# Mutating a nanobody against a DUF4258 protein

An isoleucine at the end of a helix marked the site on the target, a DUF4258 domain-containing protein from the DPANN group. It offered the starting nanobody both a hydrophobic side chain and a backbone hydrogen bond. All structures and binding effects described here were predicted by computation, and none was measured.

Target sequence: MGIIYTEYADETIIERKIGKESIKQAIITPDEIVDGKDNRKIAHKIIGDKLLRVVFEKEVKAYIVITAYYTQPRRYIK

Starting nanobody: QVQLVESGGGLVQAGGSLRLSCAASGSVSKSNSMGWYRQAPGKQRELVAAIDSDGLTAYADSVKGRFTISRDNAKNTVYLQMNSLKPGDTAVYYCNLFEHRGGELQRYWGQGTQVTVSS

Predicted starting complex, target first:
Amino acid sequence: MGIIYTEYADETIIERKIGKESIKQAIITPDEIVDGKDNRKIAHKIIGDKLLRVVFEKEVKAYIVITAYYTQPRRYIK
Amino acid sequence: QVQLVESGGGLVQAGGSLRLSCAASGSVSKSNSMGWYRQAPGKQRELVAAIDSDGLTAYADSVKGRFTISRDNAKNTVYLQMNSLKPGDTAVYYCNLFEHRGGELQRYWGQGTQVTVSS
Repeated sequence: MGIIYTEYADETIIERKIGKESIKQAIITPDEIVDGKDNRKIAHKIIGDKLLRVVFEKEVKAYIVITAYYTQPRRYIK
Repeated sequence: QVQLVESGGGLVQAGGSLRLSCAASGSVSKSNSMGWYRQAPGKQRELVAAIDSDGLTAYADSVKGRFTISRDNAKNTVYLQMNSLKPGDTAVYYCNLFEHRGGELQRYWGQGTQVTVSS
């Protein structure tokens, strides 16, 4: 099992200065997982005072990261 | 129901090592993550390390390179090897299990084990 980053994800996480370790934290132990478009999932993880959102697809033996970004916590849903 | 039992905490001098263990019992799904969080007095609980059922790991930046998480799937037990301990690692360490059941998130916490690192 591994984490695979699309070319778009690699570009955007560098541009947005998001550490891959933070993305792994969100994938492995999210605070919340919500549905996204096209059968994708979005992992939510509070890191510091910001919410990290990681858009991913789960395949048989890999998580495929599509994109990630920080945002303000609006509401943390249990 | 899942129960988590931690062990291995204690008092250690800076530079020393400890190994924490956490055994999960009860109905544990095949697809789960286990890990360790810690909370020092006056601070928020923070992730230390996590490992999923396939062995994928993640670490907090403050412990990467010094701590190693591992698991024994046959025993549903997670381990945290803590090397090169610093006074700043002093905290209560909580075992955590996270799983999906029927599309819903389930989280379980241990009662915590104290780790104290003296100068």

Numbering is sequential along each chain, not by an antibody scheme. Every mutation was in the binder.

## CDR1 and CDR2 along the target helix

The first candidate, Ser33 to Thr in CDR1, was disfavored by the calculation. The serine had rested against target Ile28 and hydrogen-bonded to its backbone. The mutant could not be placed reliably, leaving the cause unclear.

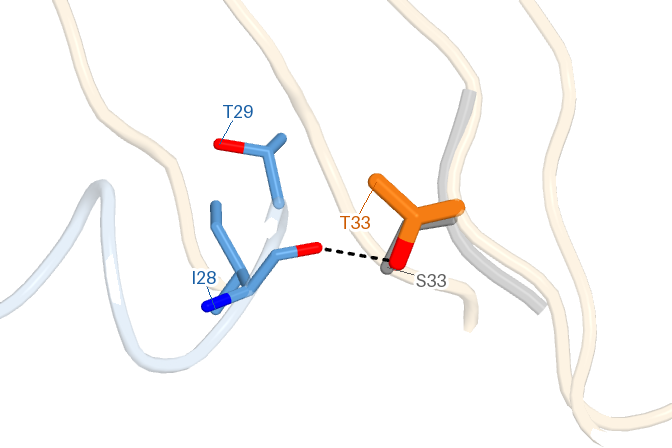
Ser33 to Thr beside target Ile28 and Thr29, with the old side chain gray, the new one orange and target residues blue. The close-ups each come from a single predicted structure, whose polar contacts are dashed; the text follows the consensus of the predictions, so the two can differ.

Combining Ser33 to Phe, Asp54 to Trp and Leu56 to Thr gave a predicted loss. In CDR2, Asp54 had touched target Met1 and formed a salt bridge with Lys61, while Leu56 had covered target Ile3 and Ile28. No dependable pose emerged, and added bulk, lost charge or reduced hydrophobic contact could each have contributed.

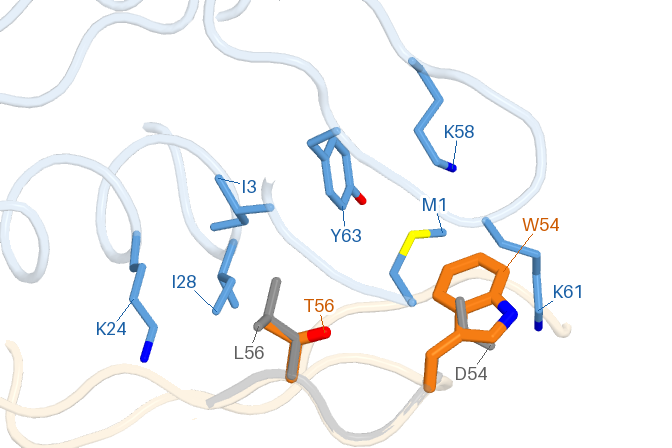
Leu56 to Thr and Asp54 to Trp, overlaid on the earlier pose near target Met1, Ile3, Ile28 and Lys61.

Thr57 to Trp was expected to reduce affinity. This CDR2 residue had bonded to target Lys24 through its backbone, an interaction a larger side chain would not directly strengthen. The mutant's placement was uncertain.

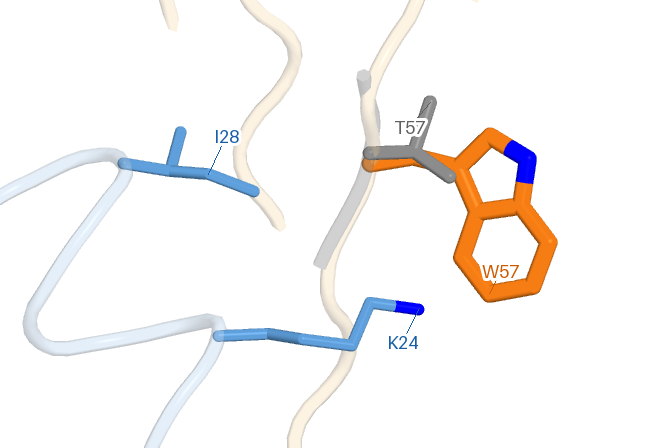
Thr57 to Trp near target Lys24 and Ile28.

Ile51 to Val in CDR2 left predicted binding about the same. Both side chains only grazed target Ile28, although binder Arg107 lost its packing against target Asp31. The starting nanobody remained the best design so far.

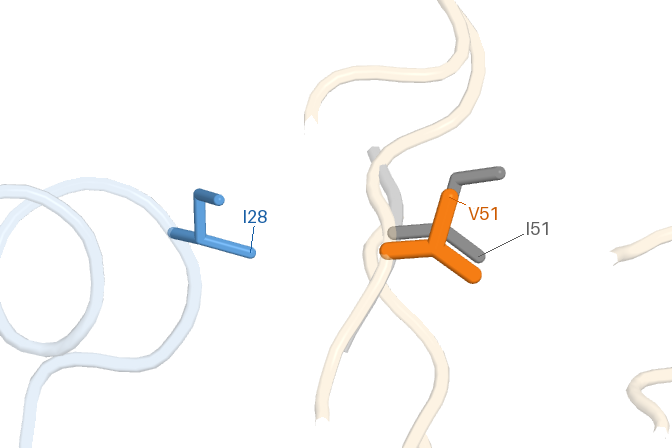
Ile51 to Val beside target Ile28.

## CDR3 at the target loop

Phe98 to Leu brought a predicted gain and became the best design so far. The phenylalanine had lain against target Pro30, whereas leucine reached both Thr29 and Pro30. A flexible aliphatic chain may have fitted this loop better than a flat ring. Binder Arg107 again stopped packing against target Asp31.

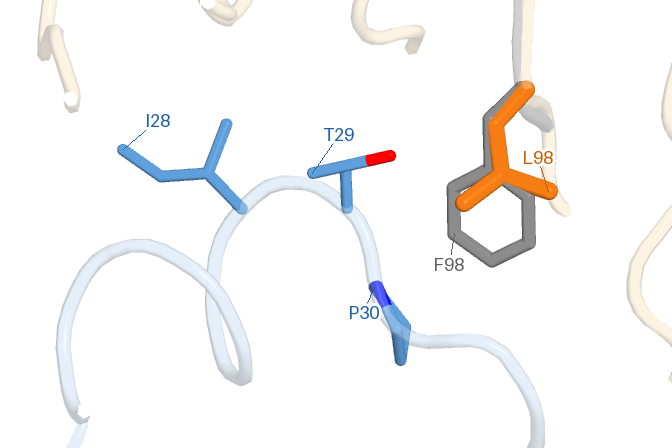
Phe98 to Leu with target Ile28, Thr29 and Pro30.

With Leu98 carried forward, Leu105 to Tyr was far less likely to bind, by the model. Leu105 had sat against Glu32 and Ile33 on a target strand. The larger phenol ring may not have fitted there, but no trustworthy pose was available to show this.

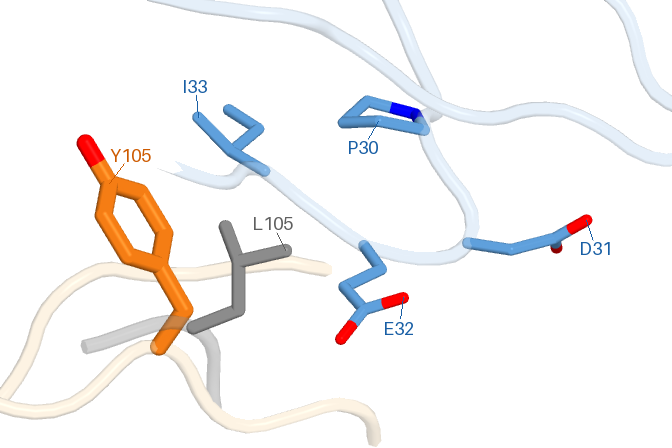
Leu105 to Tyr, overlaid on the earlier pose beside target Pro30 through Ile33.

## Across the helix and its adjoining loop

The calculation strongly disfavored Ile51 to Phe. Ile51 had hardly met target Ile28, so direct contacts did not explain the result, and the mutant found no clear position. Since valine had been tolerated, the ring may have crowded the nanobody's own interior.

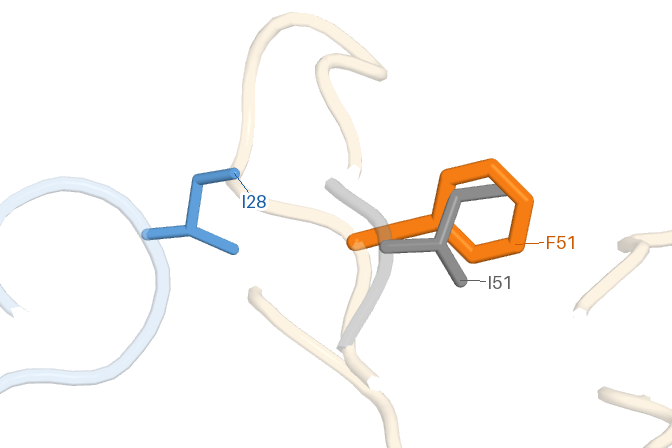
Ile51 to Phe, overlaid on the earlier pose near target Ile28.

Together, Ser33 to Thr, Tyr59 to Asn and Leu98 to Val were expected to reduce affinity. Thr33 preserved the contacts with target Ile28. Asn59 kept a backbone hydrogen bond to target Glu21 but lost the one to Gln25, and the shorter Val98 left target Pro30 and only brushed Thr29. Binder Ala58 gained target Ile28, while binder Leu105 exchanged target Ile33 for Pro30. The losses at 59 and 98 were plausible causes, though neither was isolated.

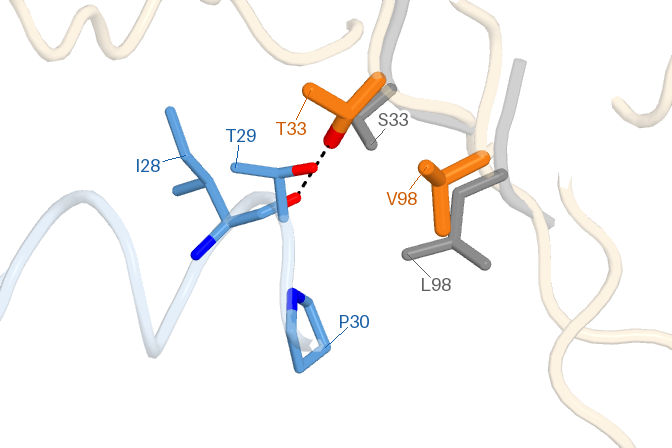
Ser33 to Thr and Leu98 to Val with target Ile28, Thr29 and Pro30.

A candidate carrying Leu56 to Val, Ala58 to Gly and Tyr59 to Phe showed a large predicted loss. The original residues had engaged target Ile3 and the helix at Glu21, Lys24, Gln25 and Ile28, and the mutant had no reliable pose. Glycine removed the methyl group facing target Lys24 and Gln25 and may have loosened CDR2, but the three effects could not be separated.

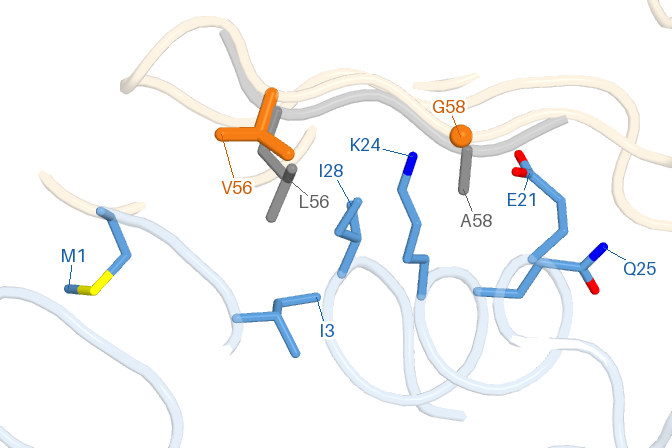
Leu56 to Val and Ala58 to Gly, overlaid on the earlier pose near target Ile3, Lys24, Gln25 and Ile28.

Leu56 to Pro was heavily disfavored by the calculation. Leucine's contacts with target Ile3 and Ile28 gave way to an uncertain arrangement. Proline restricts the backbone and lacks an amide hydrogen, so it may have distorted CDR2.

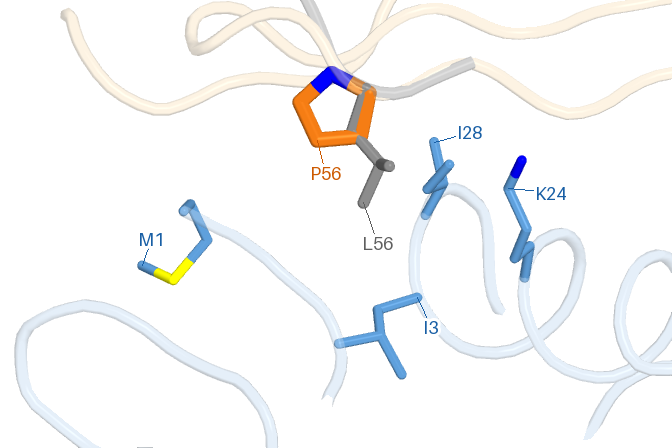
Leu56 to Pro, overlaid on the earlier pose near target Ile3 and Ile28.

Ala50 to Ser, His100 to Gly and Leu105 to Ile jointly made binding much less likely, by the model. Ala50 had contacted target Thr29, His100 had skimmed target Ile33, and Leu105 had covered target Glu32 and Ile33. Without a credible pose, added polarity, loop flexibility and altered branching all remained possible causes.

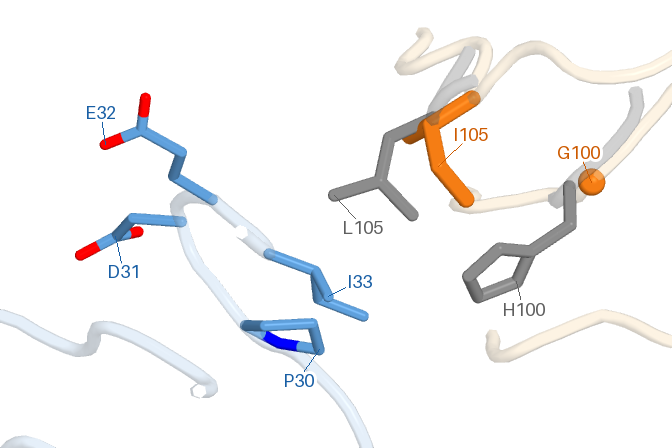
Leu105 to Ile and His100 to Gly, overlaid on the earlier pose beside target Pro30 through Ile33.

## CDR2 near the target's N terminus

Leu56 to Tyr was expected to reduce affinity sharply. The space by target Ile3 and Ile28 had accommodated leucine but perhaps could not take a long ring with a polar tip. The model did not settle on a pose.

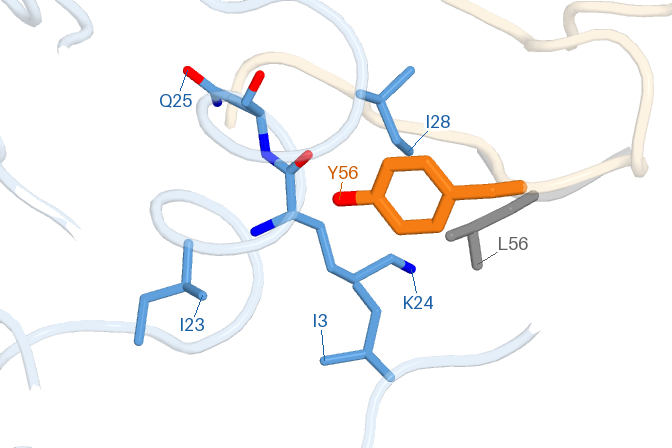
Leu56 to Tyr, overlaid on the earlier pose near target Ile3, Lys24 and Ile28.

For Asp54 to Thr, the predicted loss was also large. In the best design so far, Asp54 touched target Met1 without its earlier salt bridge, so this contact explained little. Its charge or its influence on loop shape may have mattered, but the mutant's position was unresolved.

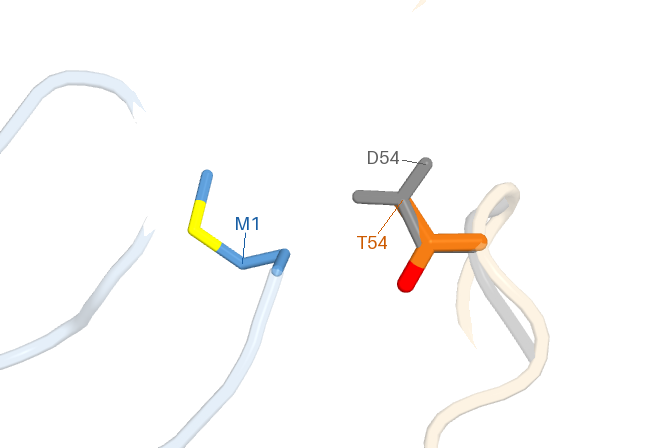
Asp54 to Thr, overlaid on the earlier pose beside target Met1.

## The target loop and neighboring strands

Leu98 to Ile was roughly neutral in the calculation, and leucine was retained. Isoleucine held target Thr29 but not Pro30, and binder Leu105 lost target Ile33. Contact between position 98 and the proline therefore seemed dispensable.

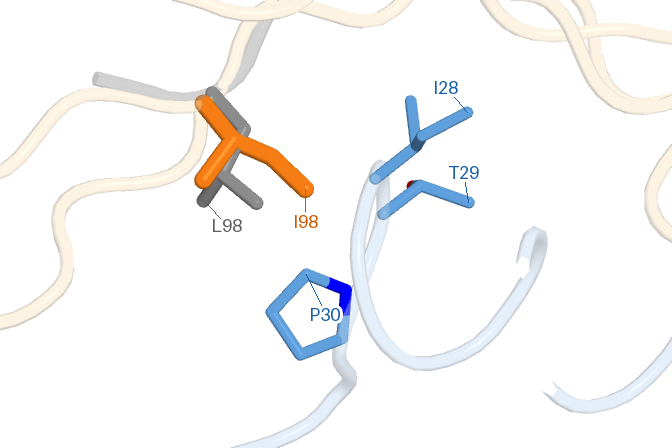
Leu98 to Ile with target Ile28, Thr29 and Pro30.

Ser33 to Thr, Leu56 to Val and Gly103 to Thr were together expected to enhance affinity, and all were carried forward. Thr33 maintained the contacts with target Ile28. Val56 kept target Ile3 and Ile28 and added Met1, Gly2 and Tyr63. In CDR3, Thr103 met target Ile33 and Val34, where glycine had made no lasting contact.

Elsewhere, binder Asp52 gained packing against target Ile28 and a hydrogen bond to Tyr63, and binder Asp54 formed a salt bridge with target Lys58. Binder Tyr37 lost its bond to target Lys45, and binder Leu47 and Ala50 left target Thr29. This suggested a shift toward the strands. No single mutation could take the credit, and both Thr33 and Val56 had appeared in disfavored candidates.

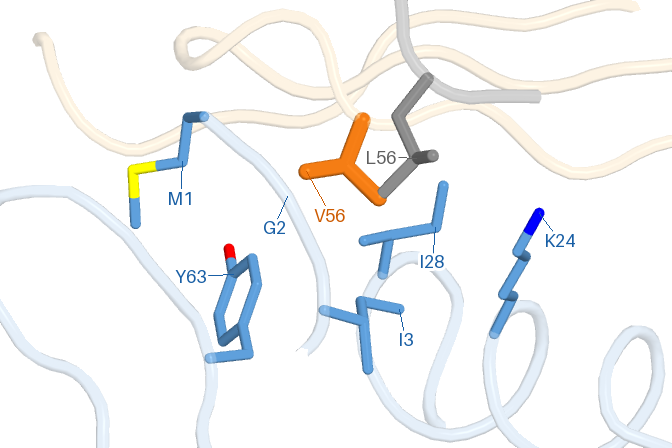
Leu56 to Val among target Met1, Gly2, Ile3, Ile28 and Tyr63.

On that background, His100 to Ile was favored by the calculation and kept. The histidine had by then come to rest on target Pro30, and isoleucine did likewise, perhaps matching the nonpolar ring better. Binder Leu105 regained target Ile33, while binder Val56 lost target Met1.

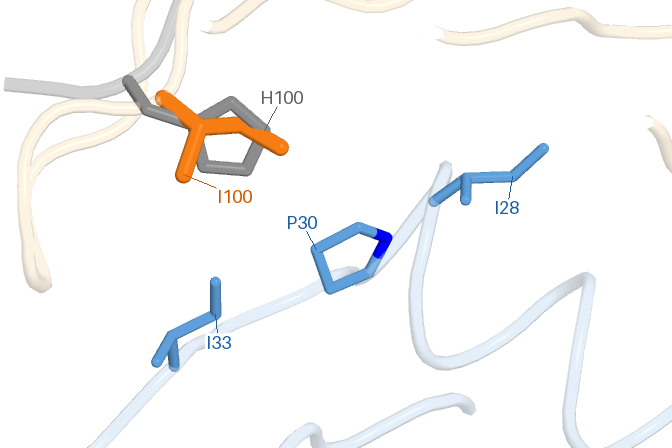
His100 to Ile near target Ile28, Pro30 and Ile33.

## The whole interface

The overall best design carried Ser33 to Thr, Leu56 to Val, Phe98 to Leu, His100 to Ile and Gly103 to Thr. It showed a large predicted gain over the start, with moderate confidence in the modelled interface.

Final nanobody: QVQLVESGGGLVQAGGSLRLSCAASGSVSKSNTMGWYRQAPGKQRELVAAIDSDGVTAYADSVKGRFTISRDNAKNTVYLQMNSLKPGDTAVYYCNLLEIRGTELQRYWGQGTQVTVSS

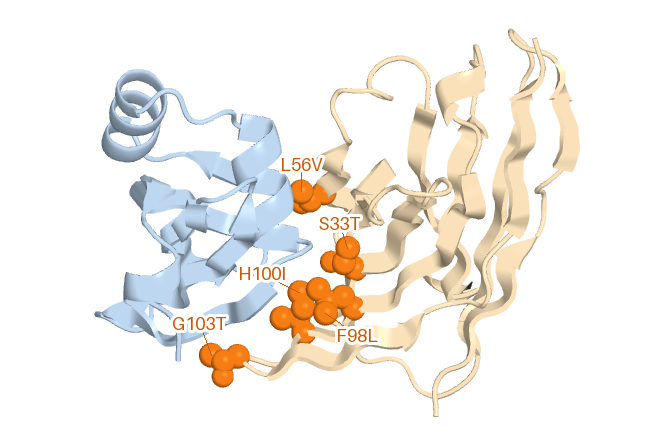
The final complex, with the target pale blue, the binder pale orange and side chains that differ from the start as orange spheres.

The predictions favored compact binder side chains around target Ile28, namely Thr33, Val56 and Ala58, although the first two were favored only together with Thr103. Along target Thr29 through Val34, they favored aliphatic residues in CDR3 (Leu or Ile at 98, Ile at 100 and Leu at 105), with Thr103 reaching the strand.

Polar contacts surrounded this patch. The binder backbone at 57 and 59 bonded to target Glu21, Lys24 and Gln25. Binder Asp54 and Lys64 paired with target Lys58 and Glu21, respectively, while Asp52 bonded to target Tyr63 and Arg107 to the target backbone at Pro30 and Asp31.

The predictions argued against introducing aromatic rings at binder positions 51, 56, 57 or 105, proline at 56, or threonine at 54. They favored a close fit by modest side chains over added bulk.